Student: The target is an HTH arsR-type domain-containing protein, with this sequence: MEIDFAKGSLILKAIADPTRICIVHILSCDEMCVCDLQEYFKLTQPTLSHHLGQLKAVGVVTSRREGKWMYYSINRDVVKFLTGFLDSVFLPGSECLCRTLETFGTGKETSC

The starting binder is a nanobody, numbered sequentially along its chain: EVQLVESGGGLVQAGGSLRLSCVASGITLADNMNAWYRQPPGNERDWVATIDDGATIYADSVKGRFTVSRDNAKNTLYLQMNSLEPEDTATYYCWDSEEEIWGQGTLVTVSS

Computed backbone of the complex, before any changes:
């Protein structure tokens, strides 16, 4: 099972911000509209919407419309991908690149 | 001056294909995360696809039908849209994460 370094990196870059990681934490508890989410931050609504856009751009959050309200929630499939990705990167078993690179010089190629 | 200029929109029959382009000036797309968004008539702008350093992520509604790519030599972002459906009718915008700017948009109309 090959580690998708590119996809994992892309998701990590999107949440590597104090505001955005706090948004992810709050939305992991329950879905919220922008107005309710805004109560946790000293941010304008356009600024908060910008952060949500960054998270949507990698699929970490999803949105749905209910009447005039837009609700945001965590994409559990992406979260599952990310936790598995981190486990693979930090706690490698038989999938470690160093083990596949032991065949160096045999024509087998493994790289990031 | 930083600009993003979308093109390639038009009228297309359901099941058809269309390729959108976004040419950037004043910034280098390859340094940043780039995305396509779309705004259906009377609705909010929704995320479609993202590319950064070759990694791509798609909204569920377009996965398998749309492909985002980037030509770094031409500083151009592309969106290949296949198997188009009437629900894909929208104004499509390209977006760059660092400058937080939008293009003027290009209209795609999918007729049934």
């Amino acid at each position: 099972m090959e580690i998708d370094f590119a996809k994992g990196s892309l998701i990590l870059k999107a949440i590597a911000d104090p505001t955005r990681i706090c948004i992810v934490h709050i939305l992991s508890c329950d879905e919220m509209c922008v107005c309710d989410l805004q109560e946790y931050f000293k941010l304008t609504q356009p600024t908060l919407s910008h952060h949500l856009g960054q998270l949507k751009a990698v699929g970490v959050v999803t949105s749905r419309r209910e009447g005039k309200w837009m609700y945001y929630s965590i994409n559990r499939d992406v979260v599952k991908f990310l936790t598995g990705f981190l486990d693979s990167v930090f706690l490698p078993g038989s999938e470690c690149l160093c083990r596949t690179l032991e065949t160096f010089g045999t024509g087998k190629e493994t790289s990031c | 001056e930083v600009q993003l200029v979308e093109s390639g929109g038009g009228l297309v029959q359901a099941g058809g294909s269309l390729r959108l382009s976004c040419v950037a000036s004043g910034i280098t797309l390859a340094d940043n995360m780039n995305a396509w968004y779309r705004q259906p008539p009377g609705n909010e702008r929704d995320w479609v696809a993202t590319i950064d350093d070759g990694a791509t992520i798609y909204a569920d509604s377009v996965k398998g039908r749309f492909t985002v790519s980037r030509d770094n030599a031409k500083n151009t972002l592309y969106l290949q849209m296949n198997s188009l459906e009437p629900e894909d009718t929208a104004t499509y915008y390209c977006w760059d994460s660092e400058e937080e700017i939008w293009g003027q948009g290009t209209l795609v109309t999918v007729s049934s």

Tutor: Every structure and outcome here is a computational prediction, judged at the binding interface, and none is a measurement.

Student: What does the first trial, T50W+D53W+A55V, do to binding?

Tutor: Predicted binding becomes weaker. All three positions are in the binder's CDR2 loop. Originally, T50 hydrogen-bonds to the backbone of target A57, D53 grazes target K13, and A55 rests against target A6 and L10. The variant cannot be placed reliably on the target. Two bulky tryptophans may crowd the interface, but no single mutation can be blamed.

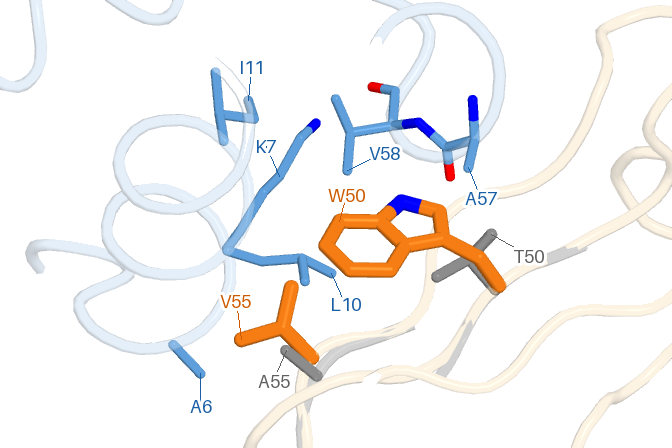
T50W and A55V overlaid on the earlier pose near target A6, L10 and A57, with old side chains gray, new ones orange and target residues blue. Each close-up shows one of several predicted models, with close polar atoms joined by dashes; the text follows the consensus of the predictions, so the two can differ.

Student: Is D52I better, worse or a tie?

Tutor: Worse, by prediction. In CDR2, D52 lies against target L10 and forms a salt bridge with target K13. Isoleucine cannot pair with that lysine's positive charge, and no dependable binding arrangement emerges. The cause could be the lost charge, the branched bulk, or both.

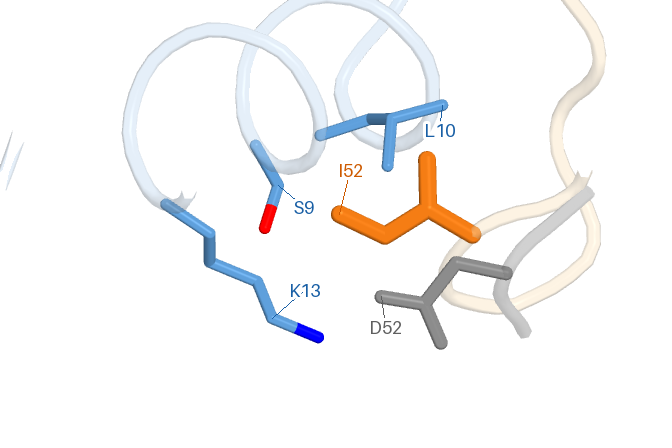
D52I overlaid on the earlier pose, beside target L10 and K13.

Student: Tell me plainly whether S97T helps or harms.

Tutor: Neither, really, in the model. This CDR3 serine only brushes target Q54, and threonine only brushes target H50 and Q54, so the extra methyl seems to have little to do. Elsewhere, binder D53 gains a salt bridge to target K13, while binder W47 loses contact with target K56. The starting design remains the incumbent.

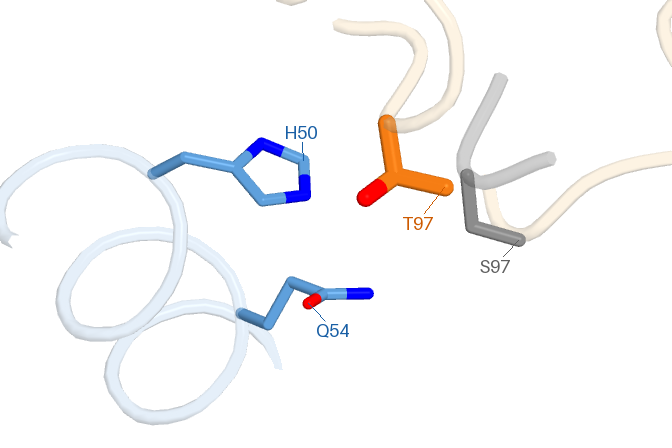
S97T beside target H50 and Q54.

Student: What consequence does I57H have?

Tutor: Binding is expected to weaken. The binder's I57, in CDR2, sits on a hydrophobic patch made of target L10, I11 and V58. With histidine there is no convincing fit, perhaps because a flat, polar ring is a poor partner for those aliphatic side chains.

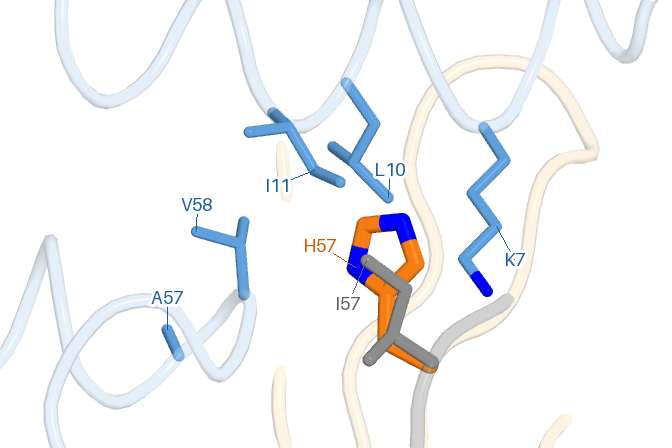
I57H overlaid on the earlier pose, near target L10, I11 and V58.

Student: How would you tag T28I+E98K+E100R?

Tutor: As a predicted tie. Binder positions 28 in CDR1 and 98 in CDR3 make no lasting target contact before or after. At CDR3 position 100, arginine still leans on target H50 but loses glutamate's hydrogen bond to it. Gains elsewhere may compensate: binder Y37 and R45 reach target K56, and binder D53 pairs with target K13. The mutations are not kept.

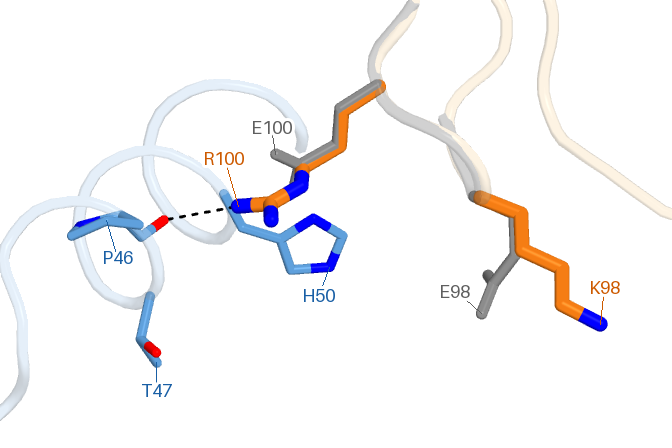
E100R and E98K with target P46, T47 and H50, the old binder overlaid on the new pose.

Student: Does N34T+W95Y+E100D help or harm?

Tutor: It helps predicted binding and becomes the incumbent. The binder shifts on the target. In CDR3, W95 lies against target Q54 and A57, whereas Y95 lies against target K56 and A57. Binder position 100 trades its contacts with target H50 for a salt bridge to target K56, whose backbone also gains a hydrogen bond from framework Y37. Framework E44 and W47 lose some packing, and CDR1 position 34 has no steady contact either way. The new grip around target K56 plausibly matters, though this trial cannot divide the credit.

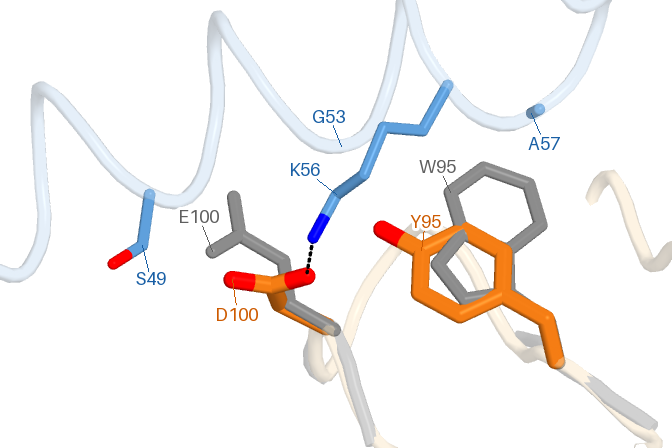
W95Y and E100D near target K56 and A57, the old binder overlaid on the new pose.

Student: What happens to binding with D52G?

Tutor: It is predicted to become much stronger, and the mutation is carried forward. Glycine gives up the salt bridge to target K13 and hardly reaches target L10, but the neighboring binder residue, D53, takes over both contacts. Glycine has no side chain and allows unusual backbone angles, so it probably lets the loop settle with D53 better placed, which isoleucine would not.

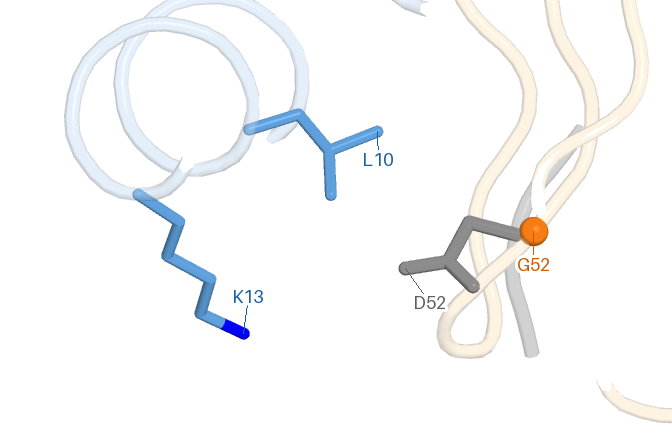
D52G beside target L10 and K13.

Student: Better, worse or tie for A55L?

Tutor: Better, as computed, and it joins the incumbent. By this stage the binder's A55 only skims target A6 and L10, while leucine packs against both. The longer hydrophobic side chain appears to close a gap over this nonpolar stretch of helix.

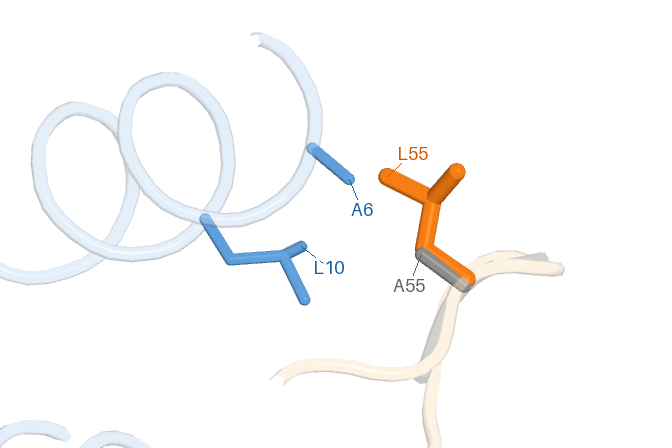
A55L beside target A6 and L10.

Student: Is M33D+I57D+S97L a help or a harm?

Tutor: A large predicted harm. In the incumbent, M33 of CDR1 covers target L10, I57 contacts target A6, K7, L10 and V58, and S97 just grazes target G53 and A57. The variant has no trustworthy placement. Burying two carboxylates against a largely hydrophobic surface is a likely cause, although the three effects are not separated.

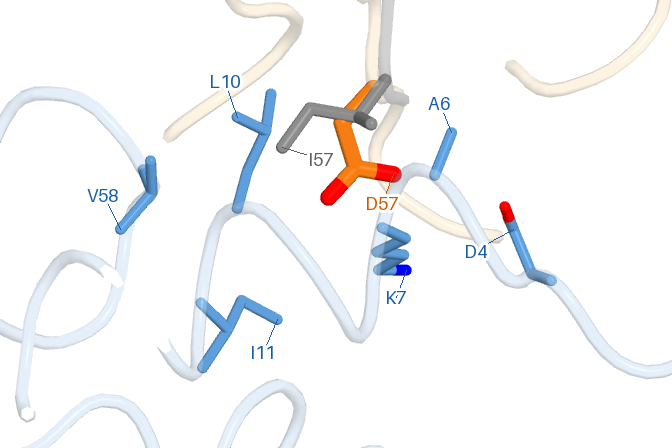
I57D overlaid on the earlier pose, near target A6, K7, L10 and V58.

Student: How does M33F affect binding?

Tutor: Modelled binding becomes weaker. Phenylalanine rests on target L10 as methionine does, but binder D53 loses its packing there, and binder Y37 loses a hydrogen bond to the backbone of target V61. A rigid ring may disturb a fit that flexible methionine accommodates.

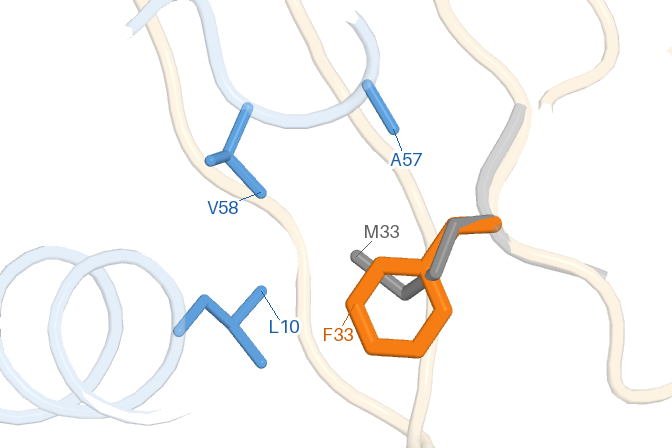
M33F near target L10, A57 and V58.

Student: Which tag does T50I get?

Tutor: Far worse, in the prediction. The binder's T50 hydrogen-bonds to the backbone of target A57. Isoleucine keeps the branched shape but replaces the hydroxyl with a larger, nonpolar group, and the complex is no longer modelled with confidence. That suggests this spot needs the hydrogen bond, the small size, or both.

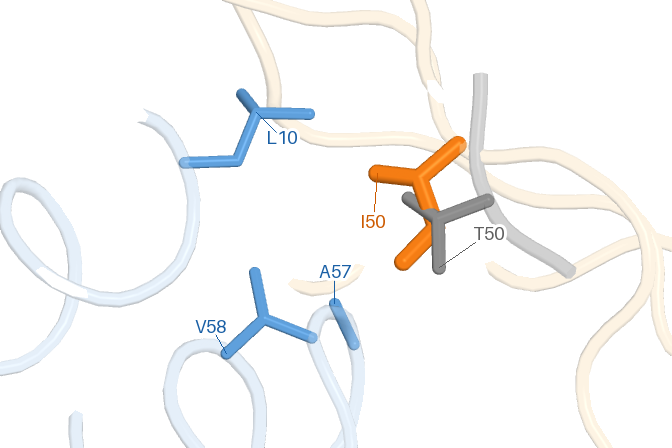
T50I near target L10, A57 and V58.

Student: Plainly, does Y95W help or harm?

Tutor: It harms predicted binding greatly. The binder's Y95 lies against target K56 and A57, and restoring tryptophan leaves no reliable bound arrangement. The starting design accommodates tryptophan, so the problem seems to depend on context: the shifted interface may lack room for the larger ring.

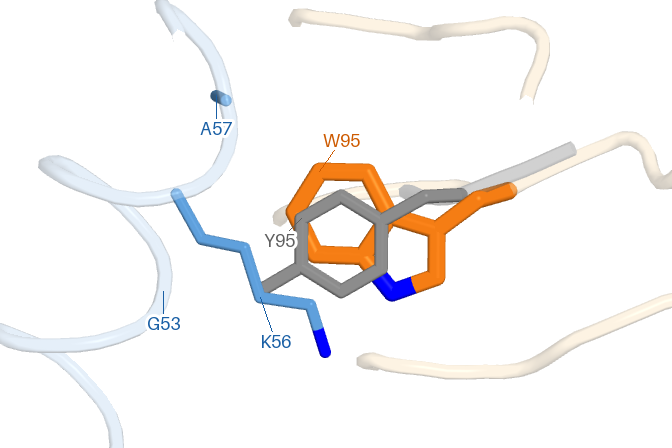
Y95W beside target G53, K56 and A57.

Student: What consequence does L55M have?

Tutor: Essentially none; predicted binding is about the same, and leucine stays. Both side chains pack against target A6 and L10. Taken with the alanine result, this suggests the position needs hydrophobic reach more than one exact shape.

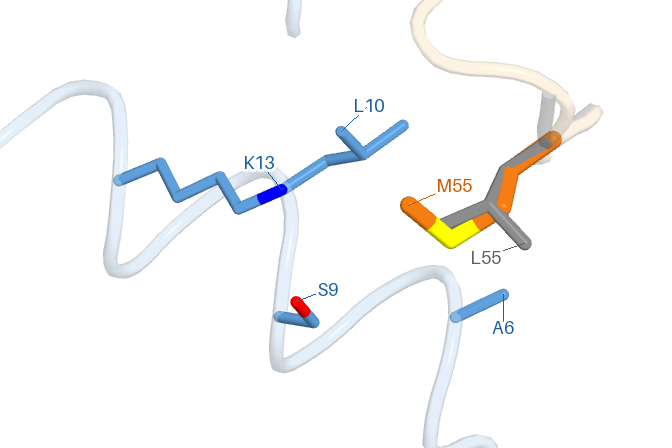
L55M near target A6, S9, L10 and K13.

Student: Does S97D come out better, worse or tied?

Tutor: Worse, according to the model. Serine scarcely meets target G53 and A57, whereas aspartate presses against target A57, and binder Y95 gains a hydrogen bond to the backbone of target G53. These added contacts do not explain the decline. One possibility is the cost of stripping water from a charge that has no partner.

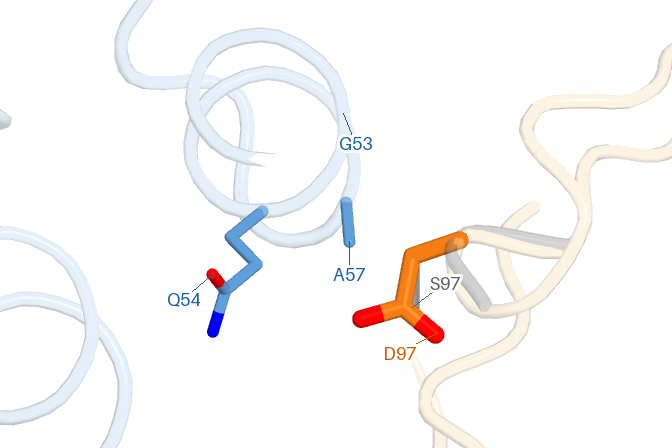
S97D near target G53, Q54 and A57.

Student: Would G52E help or harm the binder?

Tutor: It is expected to harm binding severely. Where glycine hardly touches the target, glutamate contacts target L10 and forms a salt bridge with target K13, but binder D53 loses both interactions. Binder M33 also moves from target L10 to A57, and binder D100 gains a hydrogen bond to target S49. A side chain at position 52 seems to displace a better arrangement of its neighbors, even while making a salt bridge itself.

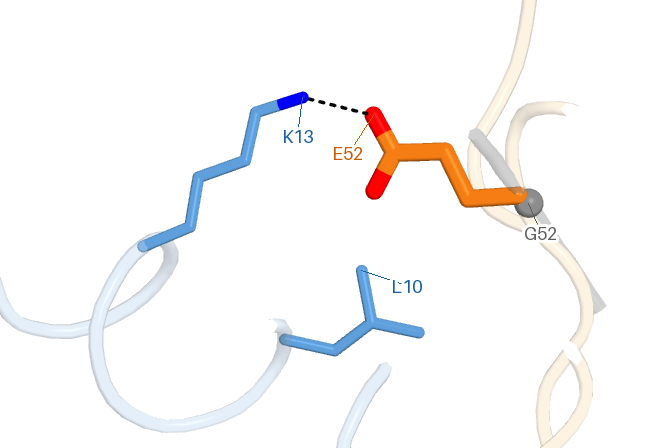
G52E beside target L10 and K13.

Student: What does A35G+L55G+I57T do to binding?

Tutor: Computed binding becomes much weaker. The binder's A35, in CDR1, only brushes target A57, but its L55 and I57 together cover target A6, K7, L10 and V58. All three side chains shrink, and the variant finds no clear position on the target. Lost hydrophobic cover is a reasonable explanation, and two extra glycines may also loosen the binder.

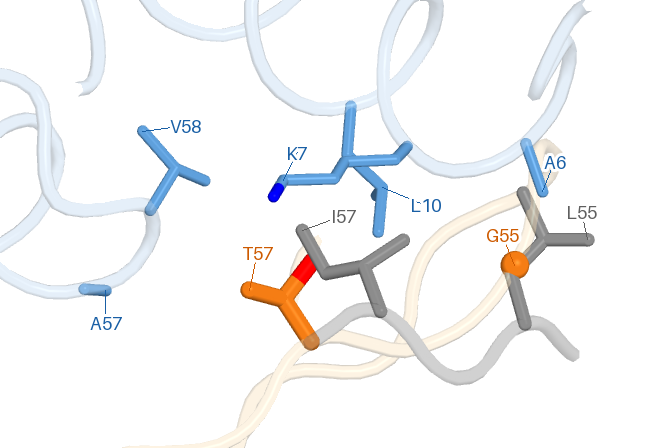
I57T and L55G near target A6, K7, L10 and V58.

Student: And the verdict on Y58E: better, worse or tie?

Tutor: Worse, as predicted. This CDR2 residue hydrogen-bonds to target K7 through its own backbone, and glutamate keeps that bond, so the contacts leave the result unexplained. Tyrosine might help support the binder's local structure.

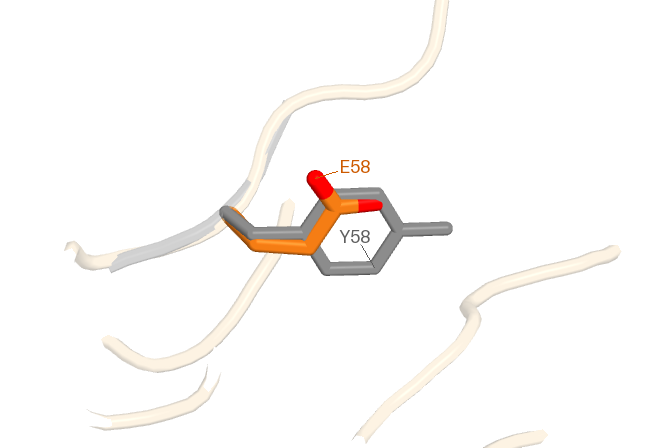
Y58E, with no target residue close enough to be drawn.

Student: Does T50I+I57E+Y95D help or harm?

Tutor: It harms predicted binding badly, and no credible complex emerges. The mutations remove the hydroxyl from binder T50, which bonds to target A57, put a charge where binder I57 meets target L10 and V58, and take away the ring lying on target K56 and A57. T50I is already very damaging alone, so what the other two add is uncertain.

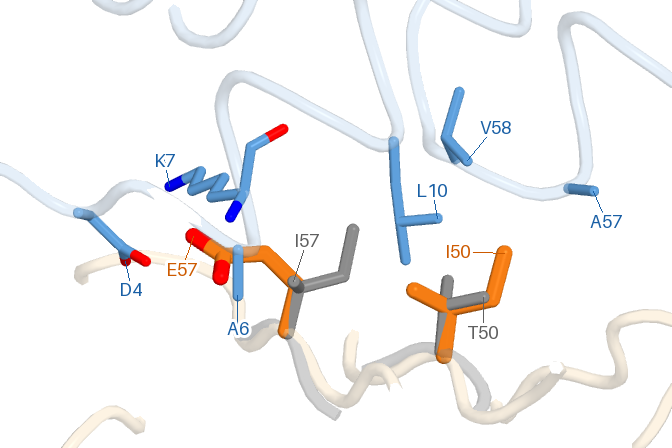
I57E and T50I overlaid on the earlier pose, near target K7, L10, A57 and V58.

Student: Which design is best overall?

Tutor: The one carrying N34T+D52G+A55L+W95Y+E100D. It is predicted to bind far better than the start, with a confidently modelled interface.

Its sequence is: EVQLVESGGGLVQAGGSLRLSCVASGITLADNMTAWYRQPPGNERDWVATIGDGLTIYADSVKGRFTVSRDNAKNTLYLQMNSLEPEDTATYYCYDSEEDIWGQGTLVTVSS

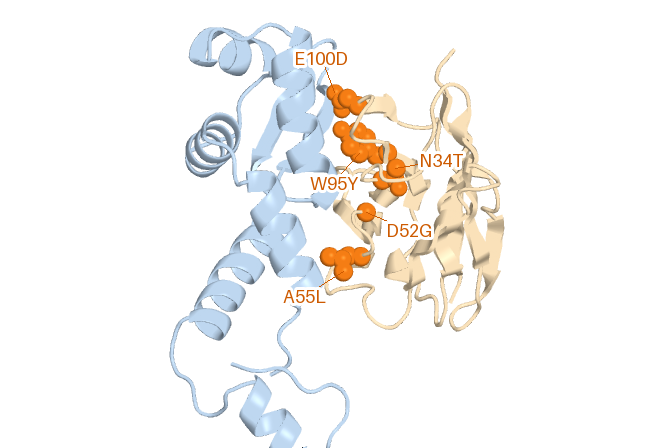
The whole final complex, with the target pale blue, the binder pale orange and side chains that differ from the start as orange spheres.

Student: So what does this target want from a binder?

Tutor: The predictions favor hydrophobic cover over target A6, L10 and V58, supplied by binder M33, I57 and a leucine or methionine at 55. Beside that patch, they favor glycine at binder position 52, with D53 resting on target L10 and pairing with target K13.

Around target K56 and A57, they favor the binder's small, hydrogen-bonding T50, a tyrosine at 95 and an aspartate at 100, although D100 is never tested alone. The framework also takes part, through positions these trials leave unvaried. Binder Y37 bonds to the backbone of target K56 and V61, binder W47 lies against target K7, V58, G59 and V78, and binder E44, D60 and K63 form salt bridges with target R64, K7 and D4, respectively.

On the binder, the predictions argue against polar or charged residues at 57, larger nonpolar ones at 50, a side chain at 52, phenylalanine at 33, acids at 58 or 97, and tryptophan at 95 once the interface has shifted. They favor a new contact only when the surrounding fit can accommodate it.